The target is a zinc/iron-chelating domain-containing protein from Spirochaetales.

Target sequence: MDLFHPKDSFQFSCVKDCIKCCSGEPGFVYLSEKDLTKLLSHFKMKARDFVQKYCRFTSYYDENEVLCLQEKYNYECIFLEKNGCSVYEARPIQCSTYPFWTTIVYNKKSWDREAEDCPGMNQGAFISKETAMKQNFLYEENTPITRADLELLYES

Starting minibinder sequence: SRYAFLFEEMRRQPKSDPDISRDEIINMLVKYAGPDIYEPVKDLSKEDLFQFAREAMQRIFFDN

Folding the sequences together gives this model.
Amino acid sequence: MDLFHPKDSFQFSCVKDCIKCCSGEPGFVYLSEKDLTKLLSHFKMKARDFVQKYCRFTSYYDENEVLCLQEKYNYECIFLEKNGCSVYEARPIQCSTYPFWTTIVYNKKSWDREAEDCPGMNQGAFISKETAMKQNFLYEENTPITRADLELLYES
Amino acid sequence: SRYAFLFEEMRRQPKSDPDISRDEIINMLVKYAGPDIYEPVKDLSKEDLFQFAREAMQRIFFDN
Repeated sequence: MDLFHPKDSFQFSCVKDCIKCCSGEPGFVYLSEKDLTKLLSHFKMKARDFVQKYCRFTSYYDENEVLCLQEKYNYECIFLEKNGCSVYEARPIQCSTYPFWTTIVYNKKSWDREAEDCPGMNQGAFISKETAMKQNFLYEENTPITRADLELLYES
Repeated sequence: SRYAFLFEEMRRQPKSDPDISRDEIINMLVKYAGPDIYEPVKDLSKEDLFQFAREAMQRIFFDN
């Protein structure tokens, strides 16, 4: 899919202390195998312990259950703390590819609509069209771990 | 917005997601289509509401 992009580069940086994408609205943070590996290394935890402490399963395509992060009250991500995301350097691909998700970069109207909610858009770092396309590709390839896949990981 | 992610998931999942409530779907619709959408959808089954919302959001985001 070809991304809509302005004639110039995109502009985006997360705003300090912003928590808008981590709470307040329904939504899930899915974990791919790459995401889990990164978080296990960050916390120096075994997979089973990490999953029990921080994760839950939710429904996904073809009725498979997939791994996502737990939420607190008001849809707060389990890793949201006073100053933002406590695992920012190890963010899941879903989070680190924002705002270059397909529905956001589909056309100018979609970008502008998201920019009304996200104060980091249209300010901060200049991001080339090439980099934005790479981020969107990562997002589209991102595949959450199924319960079955996780069971296999536990046995290996 | 997390509603943008919720729409991404609805686009990818042809079936109703049991972890998404009627109220969450309606609130998303109200945000993007406006409050007048409430009366036509308030009495739909969860499955019919999910399919309606998926189609409506696709038009809102993709038919510009």

All structures and effects on binding are estimates from a structure prediction model, not measurements.

The binder's Tyr3Arg and Asp19Pro substitutions are predicted to hurt binding relative to the starting design, the initial reference. Tyr3 in helix 1 rests against target Glu25 and Pro26, while loop residue Asp19 forms a salt bridge with target Arg56 and a hydrogen bond with Thr58. Proline cannot replace these polar contacts, which may contribute, although the variant cannot be placed reliably.

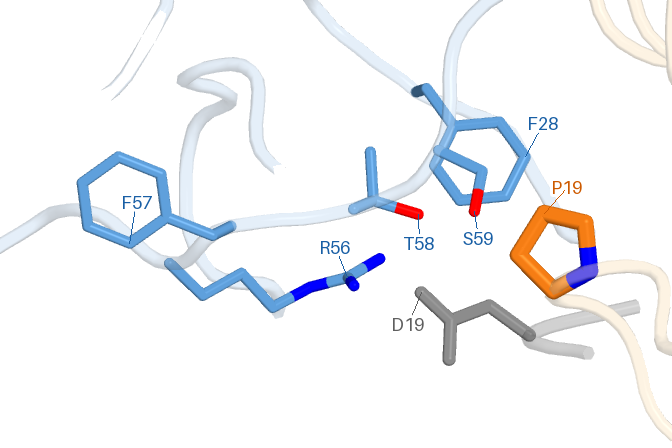
Asp19Pro, with the old side chain gray, the new one orange, and target residues, including Phe28, Arg56 and Thr58, blue. These views use one predicted model apiece and draw its polar contacts as dashes; a bond that most other predictions lack is treated as absent in the text.

With Phe5Val, Arg12His and Phe62Leu, the target is expected to be held more weakly. In helix 1, Phe5 lies among target Phe28, Tyr30, Gln94 and Trp101, and Arg12 pairs with target Glu140; in helix 4, Phe62 meets target Thr103 and Tyr106. The new arrangement is uncertain, but smaller side chains may sacrifice packing and charge pairing.

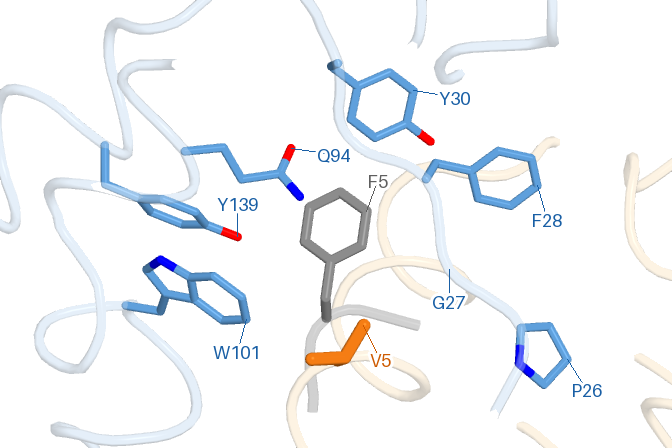
Phe5Val among target Phe28, Tyr30, Gln94 and Trp101.

Against the reference, Asp17Tyr with Glu24Leu likely ties on predicted binding. Loop position 17, previously only grazing the target, gains a hydrogen bond to its Tyr30. In helix 2, Leu24 keeps contact with target Pro26 but loses the hydrogen bond to Tyr75. These changes may offset each other, and neither is kept.

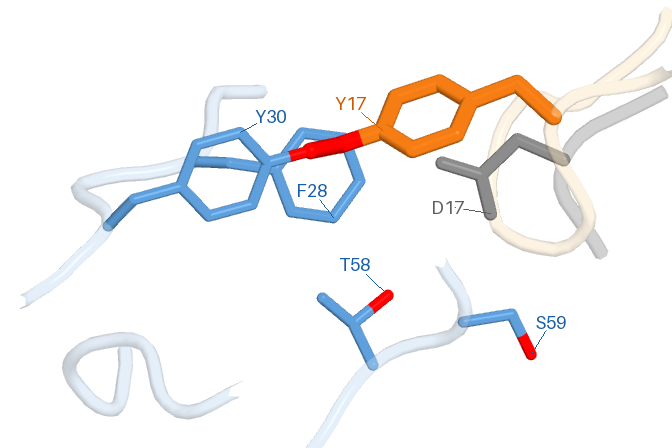
Asp17Tyr near target Phe28, Tyr30, Thr58 and Ser59.

Calculations indicate that Ala4Gln, Glu8Val and Phe61Leu together disfavor complex formation. Ala4 faces target Trp101 and Ile104, Glu8 hydrogen-bonds to the backbone of target Thr102 and Thr103, and Phe61 also touches that Thr103. No dependable structure emerges, but valine's inability to make glutamate's bonds is one plausible cause.

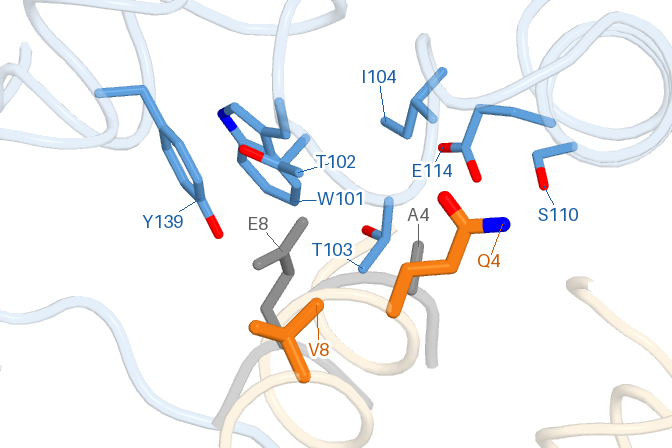
Glu8Val and Ala4Gln near target Trp101, Thr102, Thr103 and Ile104.

Arg2Tyr, Gln13Thr and Asn64Gln are expected to weaken the complex. Arg2 hydrogen-bonds to the target backbone at Gly27 and Tyr75, while loop residues Gln13 and Asn64 touch target Tyr61 and Lys109, respectively. Tyrosine probably cannot reproduce arginine's spread of hydrogen bond donors, though the variant's contacts are unresolved.

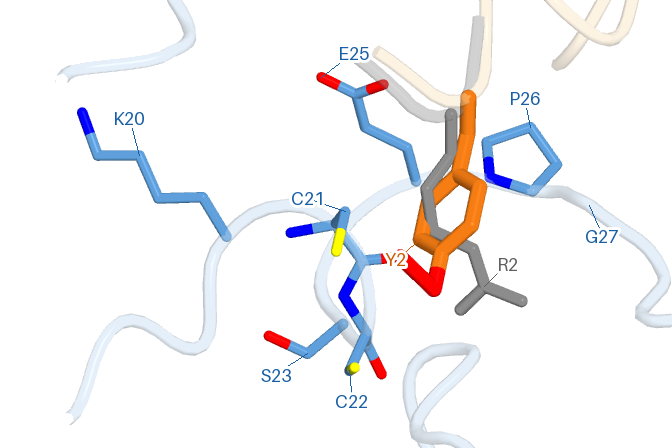
Arg2Tyr beside target Cys22, Glu25, Pro26 and Gly27.

The Ala4Arg and Pro14Ser pair hurts predicted binding. Proline's contact with target Tyr61 is put at risk, and a long, charged side chain replaces alanine beside target Trp101 and Ile104. That nonpolar patch may suit arginine poorly, but the model offers no firm placement.

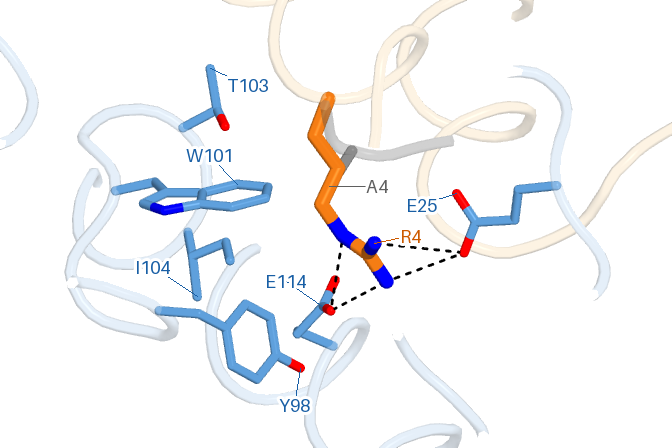
Ala4Arg near target Trp101, Ile104 and Glu114.

Should Ser1Ile, Glu9Phe and Pro18Ser be adopted, the target is predicted to be held more weakly. Ser1 and Glu9 hydrogen-bond to target Glu25 and Tyr30, respectively, and loop residue Pro18 leans on target Ser59. The variant's position is unclear; the loss of polar side chains at 1 and 9 may matter.

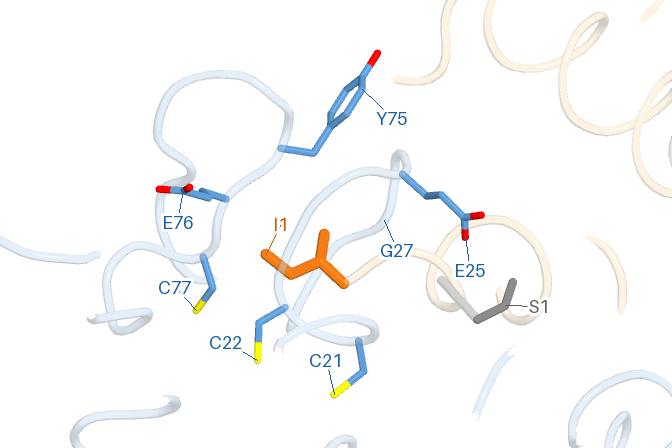
Ser1Ile, overlaid on the reference pose, near target Cys22, Glu25 and Tyr75.

Against the reference, Tyr3Phe with Asn27Met likely wins on predicted binding. Phe3 retains tyrosine's contacts with target Glu25 and Pro26, suggesting that the hydroxyl is dispensable. In helix 2, Met27 reaches target Pro26, whereas asparagine had no stable contact. Added nonpolar packing may outweigh losses such as the salt bridge from binder Asp19 to target Arg56. Both substitutions enter the reference.

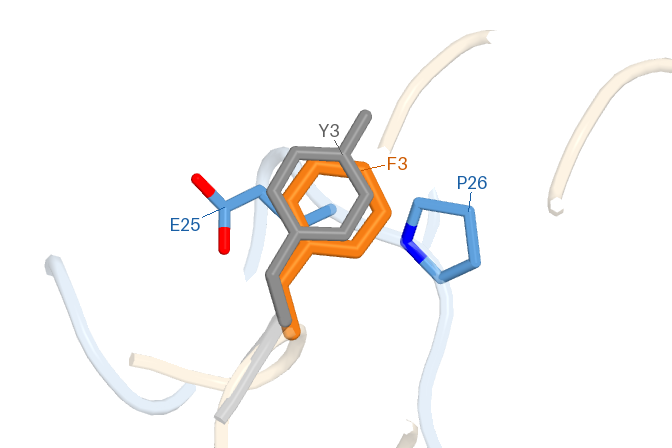
Tyr3Phe beside target Glu25 and Pro26.

Calculations indicate that Lys31Gln with Asn64Ile strongly disfavors complex formation. Lys31 in helix 2 forms salt bridges with target Glu25 and Asp117, whereas terminal Asn64 only brushes target Lys109. Removing the positive charge is the likelier cause, although no reliable structure confirms it.

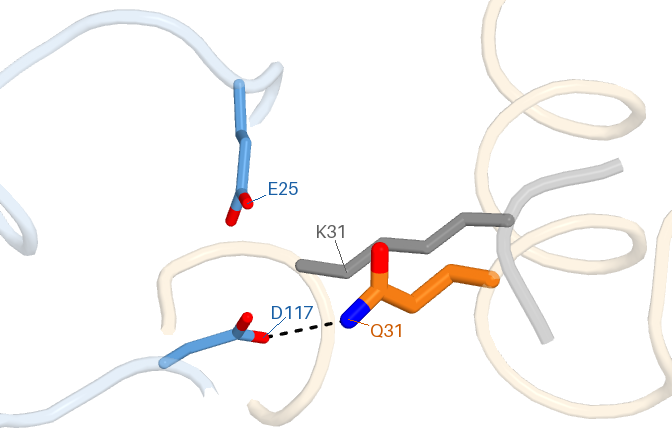
Lys31Gln beside target Glu25 and Asp117.

Glu8Phe with Arg12Leu is expected to weaken the complex. In this reference, Glu8 hydrogen-bonds to target Thr102, Thr103 and Tyr139, and Arg12 lies against target Tyr61. The replacements cannot be located with confidence, but phenylalanine seems a poor match for glutamate's polar partners.

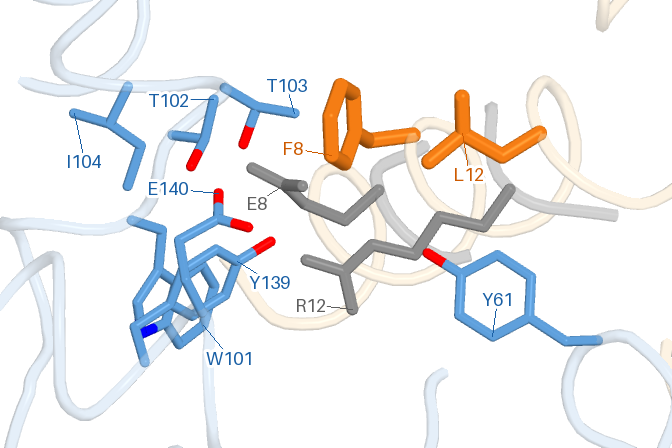
Glu8Phe and Arg12Leu near target Tyr61, Thr103, Tyr139 and Glu140.

The Leu6Asn and Ile60Glu pair is predicted to hurt binding severely. Leu6 contacts target Phe28, and the backbone of Ile60 in helix 4 bonds to target Lys109 and Arg113. With the new geometry undetermined, lost hydrophobic packing is a possible explanation; the backbone bonds alone do not explain a preference at 60.

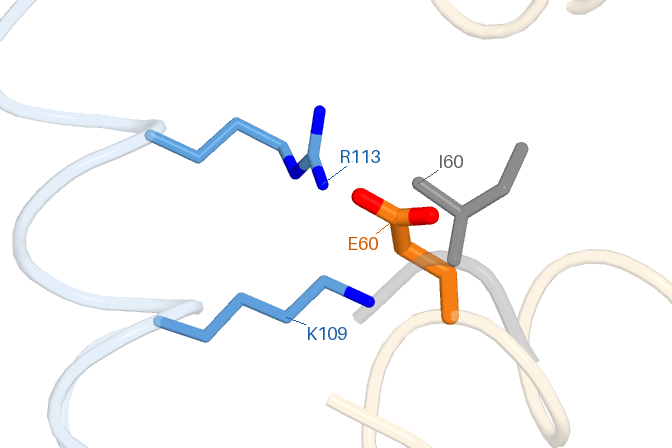
Ile60Glu, overlaid on the reference pose, near target Lys109 and Arg113.

With Arg11Ile and Phe61Arg, the target is expected to be held far more weakly. Both original residues touch target Thr103, and Phe61 also lies against target Arg113. An arginine at 61 could repel that positive neighbor, though the model settles on no clear arrangement.

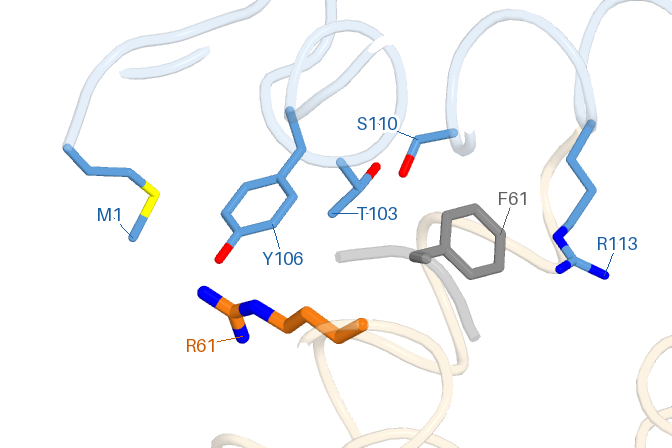
Phe61Arg near target Thr103, Ser110 and Arg113.

Against the reference, the Leu6Met, Glu8Lys and Gln13Ser variant likely loses heavily on predicted binding. Leu6 and Gln13 contact target Phe28 and Tyr61, respectively. Lysine at 8 might complement nearby target Glu140, but it cannot accept hydrogen bonds from target Thr102 and Thr103 as glutamate can. That may be costly, though the new contacts are unknown.

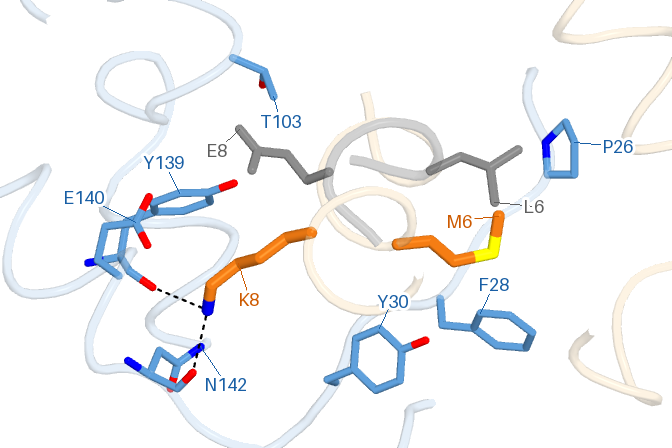
Glu8Lys and Leu6Met near target Phe28, Thr103 and Glu140.

Calculations indicate that Arg2Tyr, Glu8Gln and Tyr32His strongly disfavor complex formation. They alter Arg2's bonding to the backbone of target Glu25 and Gly27, Glu8's network around target Thr103, and Tyr32's contact with target Arg113. The variant has no trustworthy placement, and disturbing both polar sites may compound the loss.

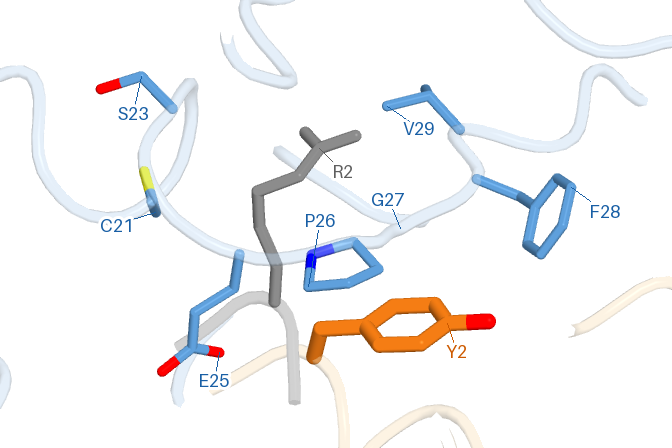
Arg2Tyr beside target Cys21, Ser23, Glu25 and Gly27.

Arg12Lys with Glu24Asp is expected to leave the strength of the complex about unchanged. Lys12 stays against target Tyr61 and gains a salt bridge to Glu140, while the shorter Asp24 keeps target Pro26 but loses Tyr75. Conserved charges may explain the tolerance. The reference stays as it is.

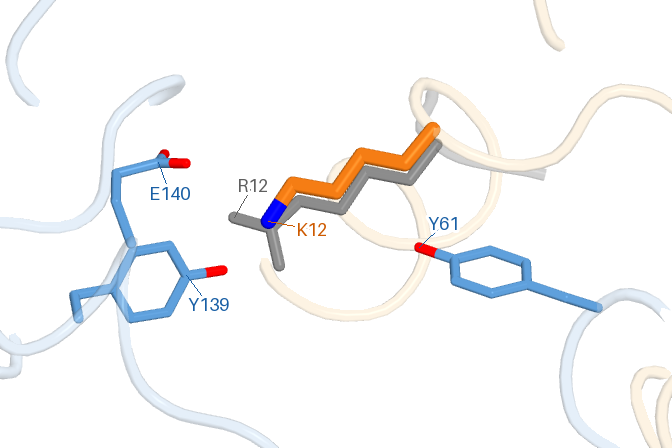
Arg12Lys near target Tyr61, Tyr139 and Glu140.

The Phe5Ile and Gln13Asn pair helps predicted binding. Ile5 keeps phenylalanine's contacts with target Phe28, Tyr30, Gln94, Trp101 and Tyr139 and adds Gly27, while Asn13 stays against target Tyr61. The pocket evidently needs no aromatic ring, and isoleucine may fill it better than valine, although neither is tested alone. Both substitutions are carried forward.

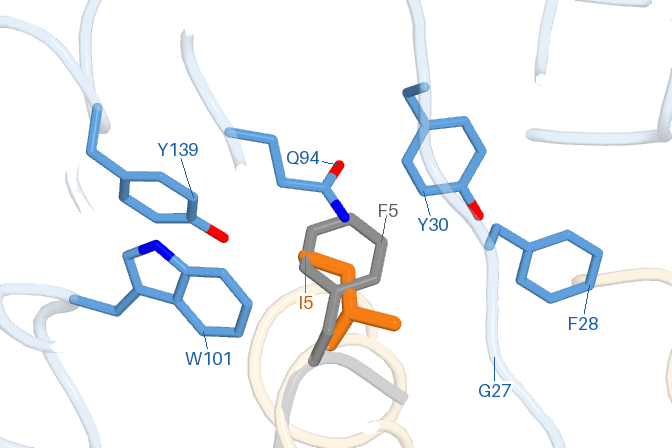
Phe5Ile among target Gly27, Phe28, Tyr30 and Trp101.

With Lys15Arg and Asp17Lys, the target is predicted to be held about equally tightly. In the binder loop, Arg15 turns a marginal contact with target Asp62 into a salt bridge, but position 17 loses its backbone hydrogen bond to target Tyr60. The trade appears even, and neither is retained.

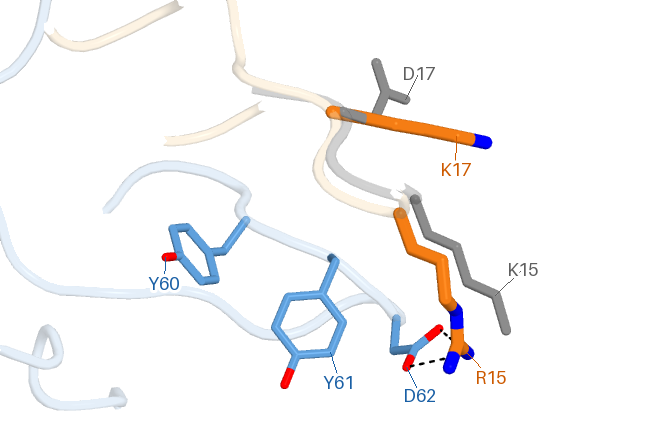
Asp17Lys and Lys15Arg beside target Tyr60, Tyr61 and Asp62.

Against the reference, the Ala4Leu, Glu24Asp and Phe62Tyr variant likely wins by a wide margin on predicted binding. Where alanine touches only target Trp101, Leu4 also reaches Thr103 and Ile104. Tyr62 preserves ring packing against target Thr103 and Tyr106 and adds a hydrogen bond to Thr103. Asp24 here keeps glutamate's contacts with target Pro26 and Tyr75. Fuller packing and the new bond plausibly share the credit, and all three substitutions join the reference.

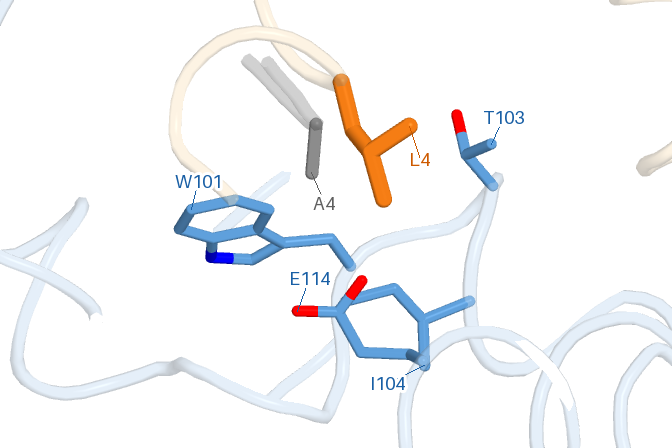
Ala4Leu near target Trp101, Thr103 and Ile104.

Calculations indicate that Arg12Thr with Lys31Phe strongly disfavors complex formation. Arg12 pairs with target Glu140, and Lys31 with target Glu25 and Asp117. Neutral replacements cannot form these salt bridges, a plausible explanation even though the variant's structure is uncertain.

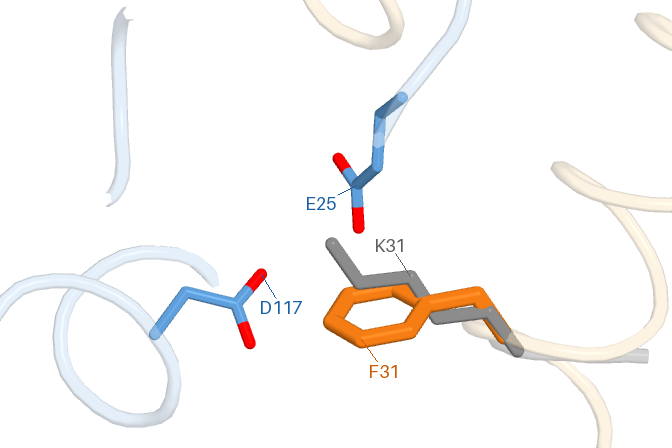
Lys31Phe, overlaid on the reference pose, beside target Glu25 and Asp117.

The best design overall carries Tyr3Phe, Ala4Leu, Phe5Ile, Gln13Asn, Glu24Asp, Asn27Met and Phe62Tyr. Its interface is modelled with confidence, and it is predicted to bind far better than the starting design.

Final sequence: SRFLILFEEMRRNPKSDPDISRDDIIMMLVKYAGPDIYEPVKDLSKEDLFQFAREAMQRIFYDN

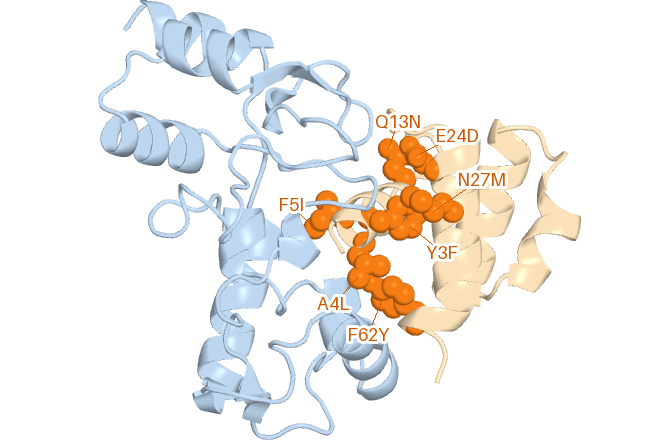
The final complex, with the target pale blue, the binder pale orange and side chains that differ from the start as orange spheres.

The predictions favor a binder whose helix 1 combines nonpolar packing with polar anchors. Leucine at 4 covers target Trp101 and Ile104, isoleucine at 5 occupies the pocket by target Tyr30 and Tyr139, and leucine at 6 meets target Phe28. Around them, Arg2 bonds to the target backbone, Glu8 bonds to target Thr103, and a positive residue at 12 faces target Glu140. In helix 2, they favor an acidic residue at 24 near target Tyr75, methionine at 27 against target Pro26, and lysine at 31 between target Glu25 and Asp117. In helix 4, they favor Phe61 and Tyr62 around target Thr103.

Variants fare worse in the predictions when they replace Arg2 or Glu8, neutralize 12 or 31, put long polar residues at 4, shrink 5 to valine, make 6 and 60 polar, or remove the ring at 61 or 62. Because every variant combines substitutions, each single-position preference remains an inference.